# Reading a nanobody interface on an isochorismatase-like protein

The binder covers a largely helical patch of an isochorismatase-like domain-containing protein from Gammaproteobacteria, along with an adjacent loop. Acidic side chains lie there beside basic and small nonpolar ones. All structures and binding outcomes here are computer predictions, not measurements.

Target: MTLIDRHRTSVLFIDMQERLVPEVELGDLFASMCERLMAWLGDQQGGVVVTEHCVDKLGNTVFEVPKTATRLDKTAFSAIKQHSVQVVAPQRQVIVLGMESHVCVFQTVMDLLDAGKQVFVVSDLVASRDPIDKTVALARMQATGAVIVTIEMVLFEWVRNASDESFGSMLKLVKHLRQKKNANS

Starting nanobody: QVQLVESGGGSVQAGGSLRLSCAASGQTSSLKAVGWFRQAPGKEREGVAALAIYAGLAYYADSVKGRFTVSLDNAKNTVYLQMNSLKPEDTALYYCAASSKFFSGYLEAEKYDYWGQGTQVTVSA

Computed backbone of the complex, before any changes:
Amino acid sequence: MTLIDRHRTSVLFIDMQERLVPEVELGDLFASMCERLMAWLGDQQGGVVVTEHCVDKLGNTVFEVPKTATRLDKTAFSAIKQHSVQVVAPQRQVIVLGMESHVCVFQTVMDLLDAGKQVFVVSDLVASRDPIDKTVALARMQATGAVIVTIEMVLFEWVRNASDESFGSMLKLVKHLRQKKNANS
Amino acid sequence: QVQLVESGGGSVQAGGSLRLSCAASGQTSSLKAVGWFRQAPGKEREGVAALAIYAGLAYYADSVKGRFTVSLDNAKNTVYLQMNSLKPEDTALYYCAASSKFFSGYLEAEKYDYWGQGTQVTVSA
């Protein structure tokens, strides 16, 4: 069990869709933070996977997805019940975020753990319509071996050194996220 | 619910600059995205630049990257499009658009609910 290593990490955005995001408390803030992270990762050399559940009913991802990202549609709650683990999470470490914490996120995380992945669940970037469902889902995922982290932990573990060429852009992102959180508190 | 009024269009020589403005009024606090679109005679409307308001991120068509800049002045509820190094191919009627919904495809016209009347930009060789 080690820190996040950006060279061995898949980043999985689960079901951030038009008909789901408005249903969660502070959905605008949640979506904007995920959008900002997606854009920042697009400036890095990381692989990104985006899932969309029942696109015909729930719509598309609510923010721009880079051309370099892998987009997967699904009808199964767990992404790896319908797509291979190699496609969904090719790397050993997997950062998971999106919605809903207790449905597609939960079932995907449980299957990833069973497949032997080191899974990091970003607690401030997962959401459920009912906060109790998120709370219980996080506790159960953690008890099963998932590592619960925050977005700042991800960013600082990704960029481990102030002399790293990505440090400046990472700090701009951290400042933006803190400002958005303060404006909504 | 939201009204958009463009201004700042005009004629300029190739290599010149213009700054378009889009004043928004009404229920502007609900807006999630604003964008600039353009339509040349006999062509389809195309996305030029857009701003994801909450994320503070700008998106550009490949044809204008590095030359155009979109920005928002929240105090004035005004969206700007700074157009530098203009080319004759940039000649078009430019529209401001906005949406109160989350979506992807910020440069896709069909995603936008509110539209201005347009302002003409003409770039001579």
């Amino acid at each position: 069990m080690t820190l996040i290593d950006r060279h061995r990490t898949s980043v999985l955005f689960i079901d951030m869709q038009e008909r789901l995001v408005p249903e969660v408390e502070l959905g605008d803030l949640f979506a904007s933070m995920c959008e900002r992270l997606m854009a920042w990762l697009g400036d890095q050399q990381g692989g990104v996977v985006v899932t969309e559940h029942c696109v015909d009913k729930l719509g598309n991802t609510v923010f721009e997805v880079p051309k370099t990202a892998t987009r997967l549609d699904k009808t199964a709650f767990s992404a790896i019940k319908q797509h291979s683990v190699q496609v969904v999470a090719p790397q050993r470490q997997v950062i998971v975020l999106g919605m809903e914490s207790h449905v597609c996120v939960f079932q995907t995380v449980m299957d990833l753990l069973d497949a032997g992945k080191q899974v990091f669940v970003v607690s401030d970037l997962v959401a459920s319509r009912d906060p109790i469902d998120k709370t219980v889902a996080l506790a159960r995922m953690q008890a099963t071996g998932a590592v619960i982290v925050t977005i700042e932990m991800v960013l600082f573990e990704w960029v481990r050194n102030a002399s790293d060429e990505s440090f400046g852009s990472m700090l701009k992102l951290v400042k933006h996220l803190r400002q958005k959180k303060n404006a909504n508190s | 619910q939201v009204q958009l009024v463009e201004s700042g269009g005009g004629s300029v020589q190739a290599g010149g600059s213009l700054r378009l403005s889009c004043a928004a009024s009404g229920q502007t606090s609900s807006l999630k995205a604003v964008g600039w679109f353009r339509q040349a005679p006999g062509k389809e409307r195309e996305g030029v630049a857009a701003l994801a308001i909450y994320a503070g991120l700008a998106y550009y068509a490949d044809s204008v990257k590095g030359r155009f800049t979109v920005s928002l002045d929240n105090a004035k509820n005004t969206v700007y499009l700074q157009m530098n190094s203009l080319k004759p191919e940039d000649t078009a009627l430019y529209y401001c658009a906005a949406s109160s919904k989350f979506f992807s495809g910020y440069l896709e016209a069909e995603k936008y609910d509110y539209w201005g009347q347009g302002t003409q930009v003409t770039v001579s060789a």

Numbering runs sequentially along each chain, without an antibody scheme. The nanobody's CDR1 and CDR2 meet the target's helices, including Asp28, Glu35 and Arg36, while CDR3 also follows the target loop from Thr61 to Glu64. Each round mutates the reference, the best nanobody so far.

## Round 1

Is predicted binding diminished by leucine 57 to glycine with tyrosine 106 to valine?

Yes, greatly, and the reference stays. In CDR2, Leu57 rests against target Glu35, Arg36 and Ala39; in CDR3, Tyr106 hydrogen-bonds to target Glu35 and Glu64. The variant has no reliable pose, and either truncation could be responsible.

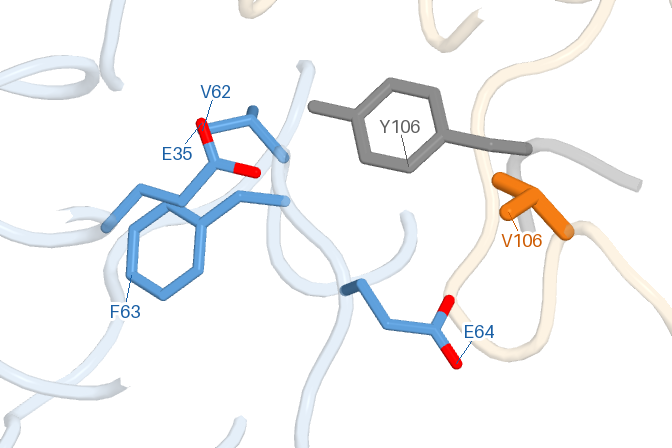
Tyrosine 106 to valine near target Glu35 and Glu64, with the old side chain gray, the new one orange and target residues blue. These views use one predicted model apiece and draw its polar contacts as dashes; a bond that most other predictions lack is treated as absent in the text.

## Round 2

In which direction does alanine 55 to histidine move predicted binding?

Sharply downward, so it is discarded. Ala55 in CDR2 sits against target Glu35, and its backbone hydrogen-bonds to target Arg36. The variant cannot be placed with confidence, perhaps because a ring does not fit so close to the helix.

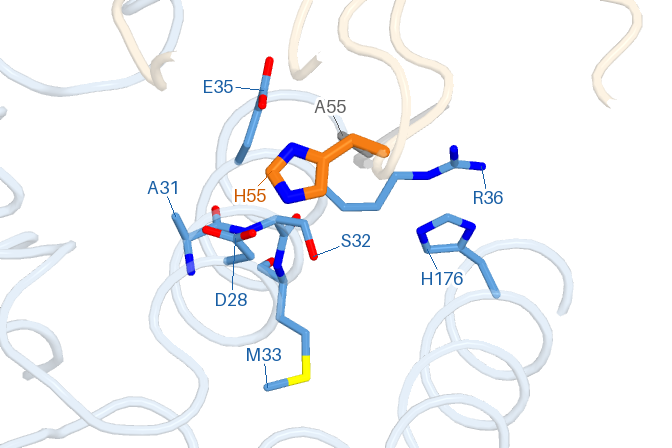
Alanine 55 to histidine, laid onto the earlier pose, near target Ser32, Glu35 and Arg36.

## Round 3

Would you expect lysine 32 to arginine with phenylalanine 103 to tyrosine to help engage the target?

No, they should hinder engagement, and neither is kept. In CDR1, Arg32 preserves lysine's salt bridge to target Asp28. In CDR3, Phe103 shares a backbone hydrogen bond with target Val62, which Tyr103 only grazes. That lost bond may explain the decline, though neither mutation is isolated.

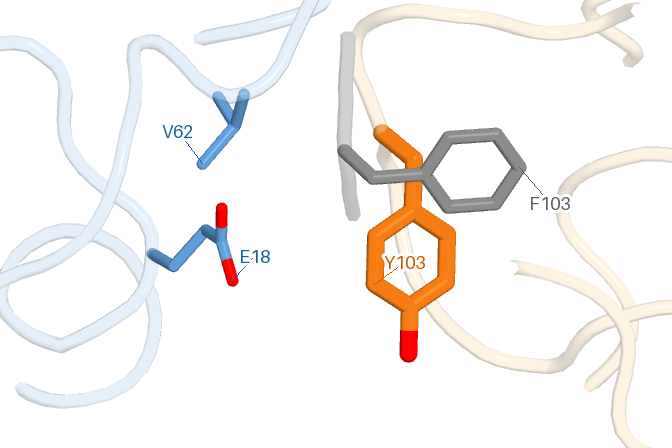
Phenylalanine 103 to tyrosine, with target Glu18 and Val62.

## Round 4

How would you characterise the impact of tyrosine 59 to tryptophan on the modelled bound state?

It is strongly destabilised, and the reference stands. Tyr59 in CDR2 hydrogen-bonds to target Glu35 and leans on target Glu64. Tryptophan lacks the hydroxyl and adds bulk, either of which might explain why no dependable pose emerges.

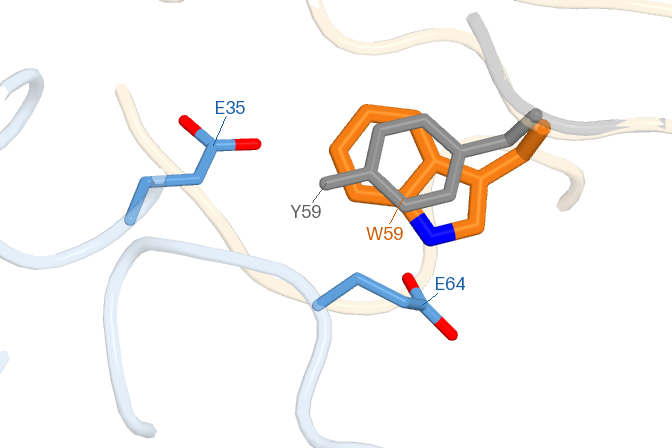
Tyrosine 59 to tryptophan, laid onto the earlier pose, beside target Glu35 and Glu64.

## Round 5

Does predicted binding weaken with alanine 52 to lysine and phenylalanine 103 to tyrosine?

Yes, it weakens, and both are dropped. Ala52 in CDR2 just brushes target Glu35, while Phe103 bonds to target Val62 through its backbone. Lysine might seem a natural partner for glutamate, but the pose becomes uncertain. Tyr103 also features in round 3, so lysine cannot be singled out.

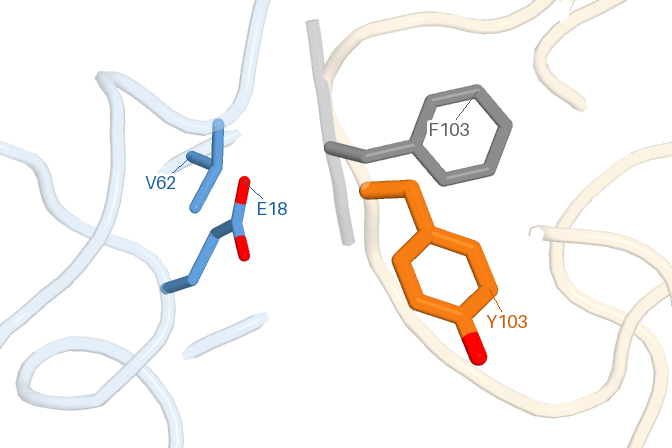
Phenylalanine 103 to tyrosine in this variant, near target Glu18 and Val62.

## Round 6

Which way does predicted binding shift for tyrosine 59 to phenylalanine with tyrosine 106 to aspartate?

Steeply downward, leaving the reference in place. Both tyrosines hydrogen-bond to target Glu35. The mutations remove those hydroxyls and introduce a negative charge near target Glu35 and Glu64. Lost bonds or repulsion could account for the lack of a credible pose.

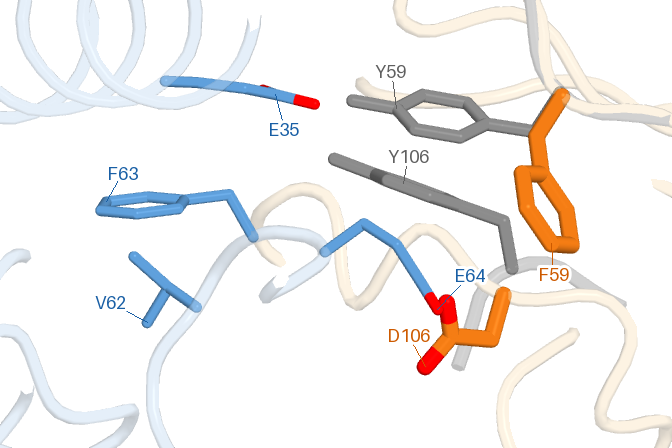
Tyrosine 106 to aspartate and tyrosine 59 to phenylalanine, laid onto the earlier pose, near target Glu35 and Glu64.

## Round 7

Should phenylalanine 102 to leucine help the binder engage the target?

Yes, it is predicted to help, and it joins the reference. Phe102 in CDR3 touches target Asp28, Ala31 and Val62; leucine keeps Asp28 and Val62 but releases Ala31. A smaller hydrophobic group may sit more comfortably, though the contacts alone do not explain the gain.

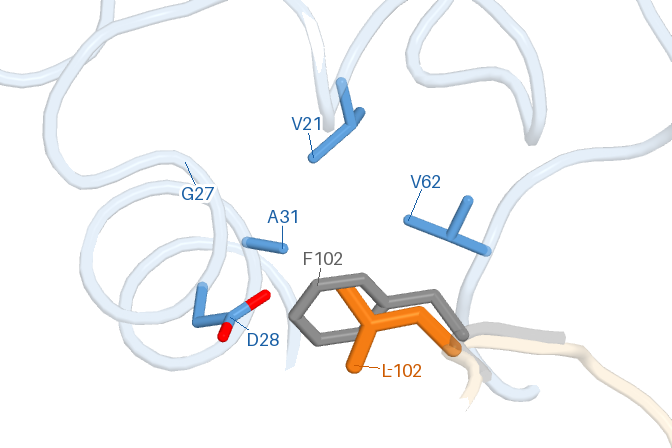
Phenylalanine 102 to leucine among target Asp28, Ala31 and Val62.

## Round 8

What does tyrosine 54 to isoleucine do to the modelled bound state?

It destabilises it severely and is not retained. Tyr54 in CDR2 lies against target Asp28, and its backbone hydrogen-bonds to target Lys180. With isoleucine, this design has no trustworthy pose from which to read a cause.

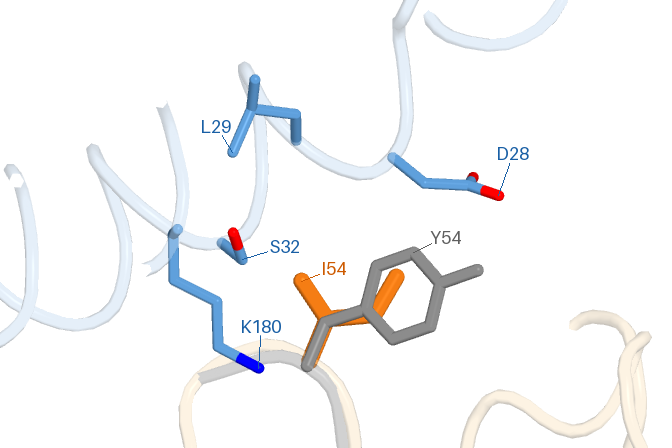
Tyrosine 54 to isoleucine, laid onto the earlier pose, near target Asp28 and Lys180.

## Round 9

Is predicted binding reduced by glycine 56 to proline with serine 104 to lysine?

Yes, drastically, so the reference holds. Gly56 in CDR2 skims target Arg36, while Ser104 in CDR3 hydrogen-bonds to the backbone of target Thr61 and contacts target Phe63. No clear pose emerges. Proline may distort CDR2, or lysine may crowd the target loop.

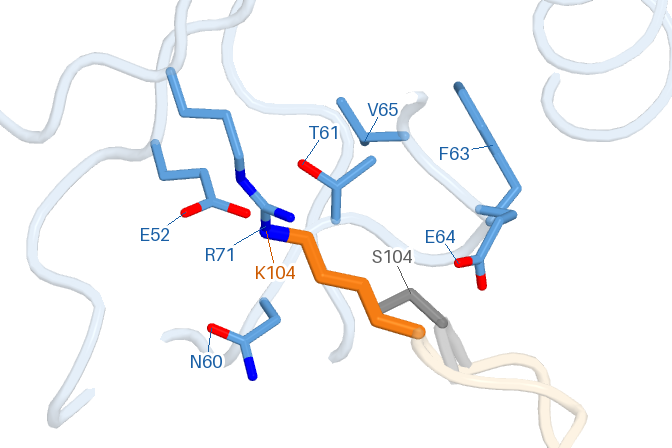
Serine 104 to lysine, laid onto the earlier pose, near target Thr61 and Phe63.

## Round 10

For tyrosine 106 to isoleucine, what is the direction of any predicted change in binding?

Upward, and this becomes the reference. Isoleucine gives up tyrosine's hydrogen bond and packing with target Glu35, but still lies against target Glu64 and bonds to it through the backbone. The binder's Leu57 also regains contact with target Ala39. A compact nonpolar group may suit the hydrocarbon stem of Glu64.

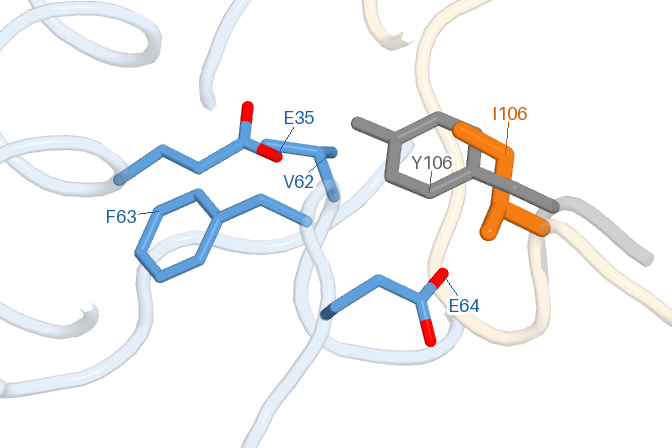
Tyrosine 106 to isoleucine, with target Glu35, Phe63 and Glu64.

## Round 11

Would you expect isoleucine 106 to phenylalanine to aid engagement?

No, it should hinder it, so Ile106 stays. Phenylalanine keeps the same backbone bond and packing with target Glu64, and the binder's Ser104 even gains contacts with target Thr61 and Phe63. These contacts do not explain the loss, but both aromatic rings tried here trail isoleucine, hinting that shape matters.

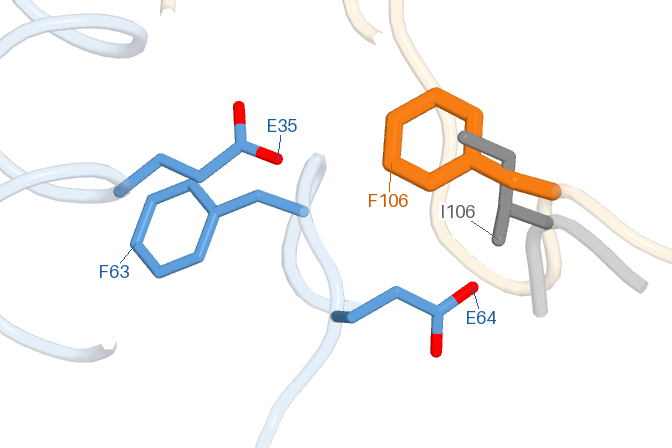
Isoleucine 106 to phenylalanine beside target Glu35, Phe63 and Glu64.

## Round 12

How is the modelled bound state affected by alanine 52 to isoleucine with lysine 111 to arginine?

It is greatly destabilised, and neither carries forward. Ala52 hardly reaches target Glu35, and Lys111 in CDR3 has no lasting target contact. The variant's placement is unresolved. Crowding at position 52 is plausible, but arginine's part is unknown.

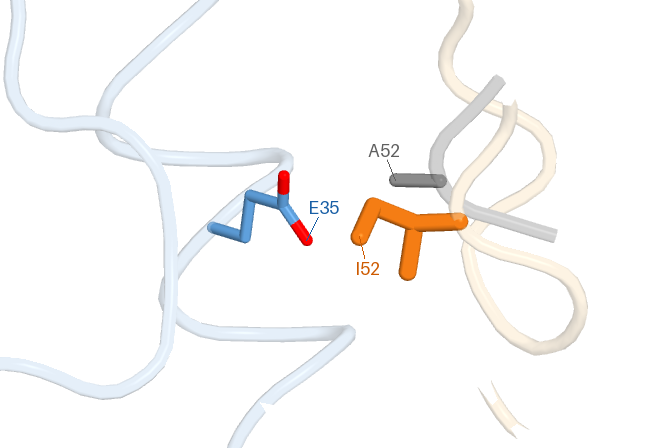
Alanine 52 to isoleucine near target Glu35.

## Round 13

Is predicted binding diminished by alanine 55 to valine with isoleucine 106 to alanine?

Yes, heavily, and the reference is unchanged. Ala55 nestles against target Ser32 and Glu35, with backbone bonds to target Arg36 and His176; Ile106 rests on target Glu64. No convincing pose remains. Valine may overfill one site, or alanine underfill the other.

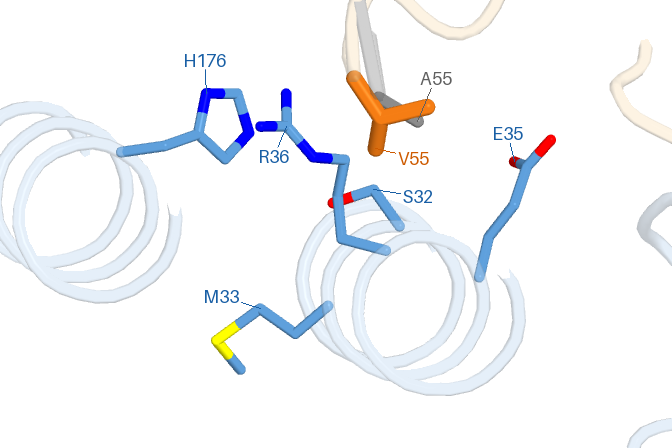
Alanine 55 to valine, laid onto the earlier pose, among target Ser32, Glu35, Arg36 and His176.

## Round 14

Which way does predicted binding move with tyrosine 54 to isoleucine and serine 104 to glycine?

Upward, and both enter the reference. Ile54 keeps target Asp28, Ser32 and the backbone bond to Lys180, but loses Leu29 and a hydrogen bond to Asn184. Gly104 keeps the backbone bond to target Thr61 while giving up serine's bond to Phe63. The binder's Lys111 gains a salt bridge to target Glu18.

Ile54 alone fares badly in round 8, so its effect seems to depend on context, perhaps on flexible Gly104 or on Ile106.

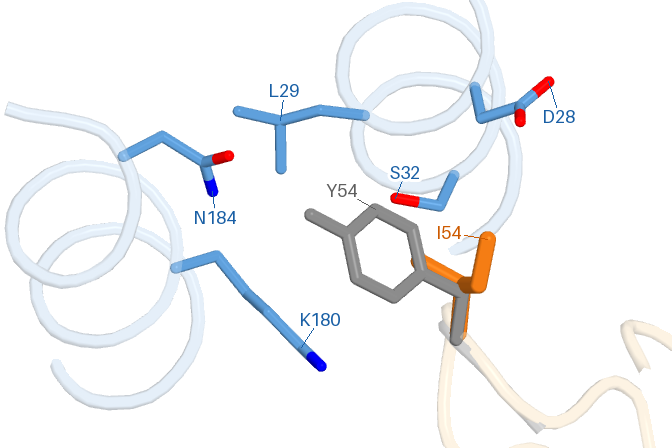
Tyrosine 54 to isoleucine near target Asp28, Leu29, Ser32, Lys180 and Asn184.

## Round 15

Should leucine 57 to valine with phenylalanine 103 to leucine help engagement?

Yes, they are predicted to help, and both are kept. Val57 retains target Arg36 and Ala39 but leaves Glu35, and Leu103 preserves the backbone bond to target Val62. Ile54's backbone bond moves from target Lys180 to His176, Gly104's moves from target Thr61 to Val62, and Lys111's salt bridge disappears. The smaller side chains may let the loops resettle, though neither earns the credit alone.

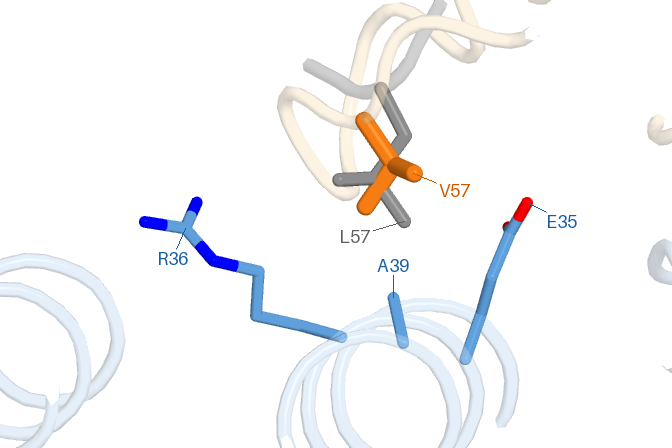
Leucine 57 to valine against target Glu35, Arg36 and Ala39.

## Round 16

How would you describe the effect of alanine 52 to leucine on the modelled bound state?

It is profoundly destabilised, so Ala52 remains. Alanine scarcely touches target Glu35, yet leucine alone leaves the pose in doubt. Together with the lysine and isoleucine variants, this suggests there is little spare room here.

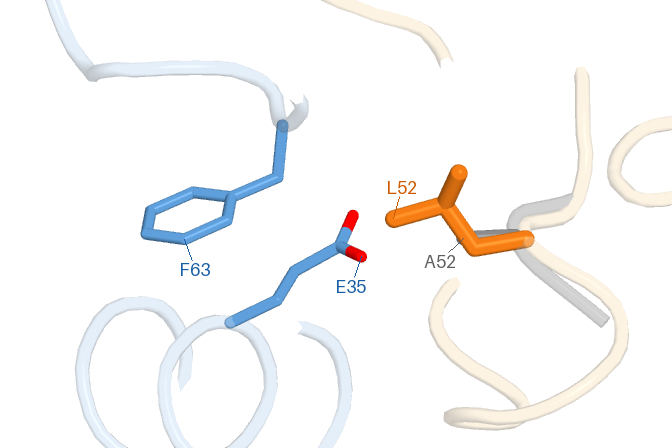
Alanine 52 to leucine, laid onto the earlier pose, near target Glu35 and Phe63.

## Round 17

Is predicted binding lowered by glycine 56 to tryptophan with isoleucine 106 to histidine?

Yes, substantially, and both are set aside. Gly56 only brushes target Arg36 and His176, whereas Trp56 makes a backbone bond to Arg36. His106 keeps the backbone bond to target Glu64 but trades packing for another hydrogen bond. The binder's Ile54 gains contact with target Lys180, while Gly104 loses its bond to target Val62. The new bonds apparently fail to offset what is lost.

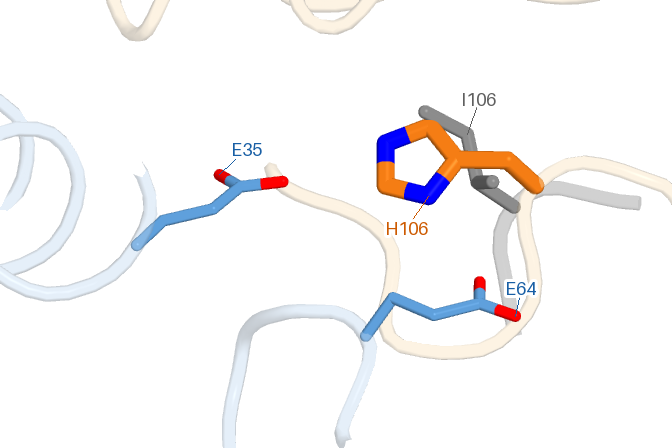
Isoleucine 106 to histidine beside target Glu35 and Glu64.

## The resulting design and what the target favors

The best design is the round 15 reference, carrying Ile54, Val57, Leu102, Leu103, Gly104 and Ile106. Its predicted binding is far better than the starting nanobody's, and its interface is modelled with confidence.

Final nanobody: QVQLVESGGGSVQAGGSLRLSCAASGQTSSLKAVGWFRQAPGKEREGVAALAIIAGVAYYADSVKGRFTVSLDNAKNTVYLQMNSLKPEDTALYYCAASSKLLGGILEAEKYDYWGQGTQVTVSA

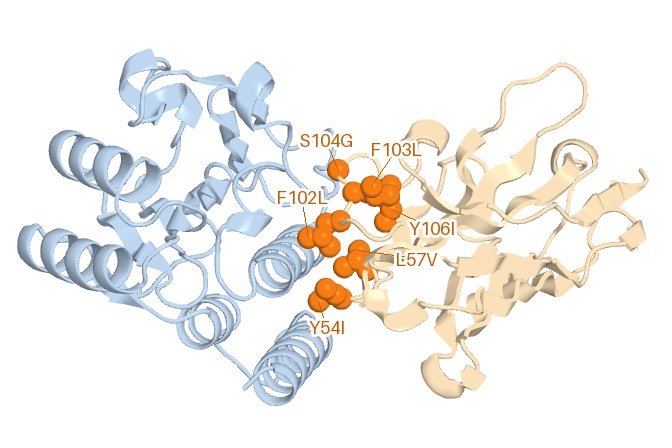
The final complex, with the target pale blue, the binder pale orange and side chains that differ from the start as orange spheres.

On the helices, the predictions favor polar anchors amid compact side chains. Binder Lys32 pairs with target Asp28, and binder Tyr59 hydrogen-bonds to target Glu35. Ala55 lies close enough for backbone bonds to target Arg36 and His176, flanked by Ile54 on target Asp28, Leu29 and Ser32, and Val57 on target Arg36 and Ala39.

Along the target loop, they favor backbone bonding and aliphatic packing. Binder Leu102 bridges target Asp28 and Val62, Leu103 and Gly104 bond to Val62's backbone, and Ile106 holds target Glu64. Of the retained mutations, only Leu102 and Ile106 show a predicted benefit alone; the rest are supported as pairs.

The predictions argue against enlarging binder Ala52 or Ala55, replacing Tyr59, or returning a ring to position 106. Replacing Gly56 and introducing Tyr103 also look unfavorable, though both are tested only alongside other mutations. Above all, they favor close fit over added bulk or extra contacts.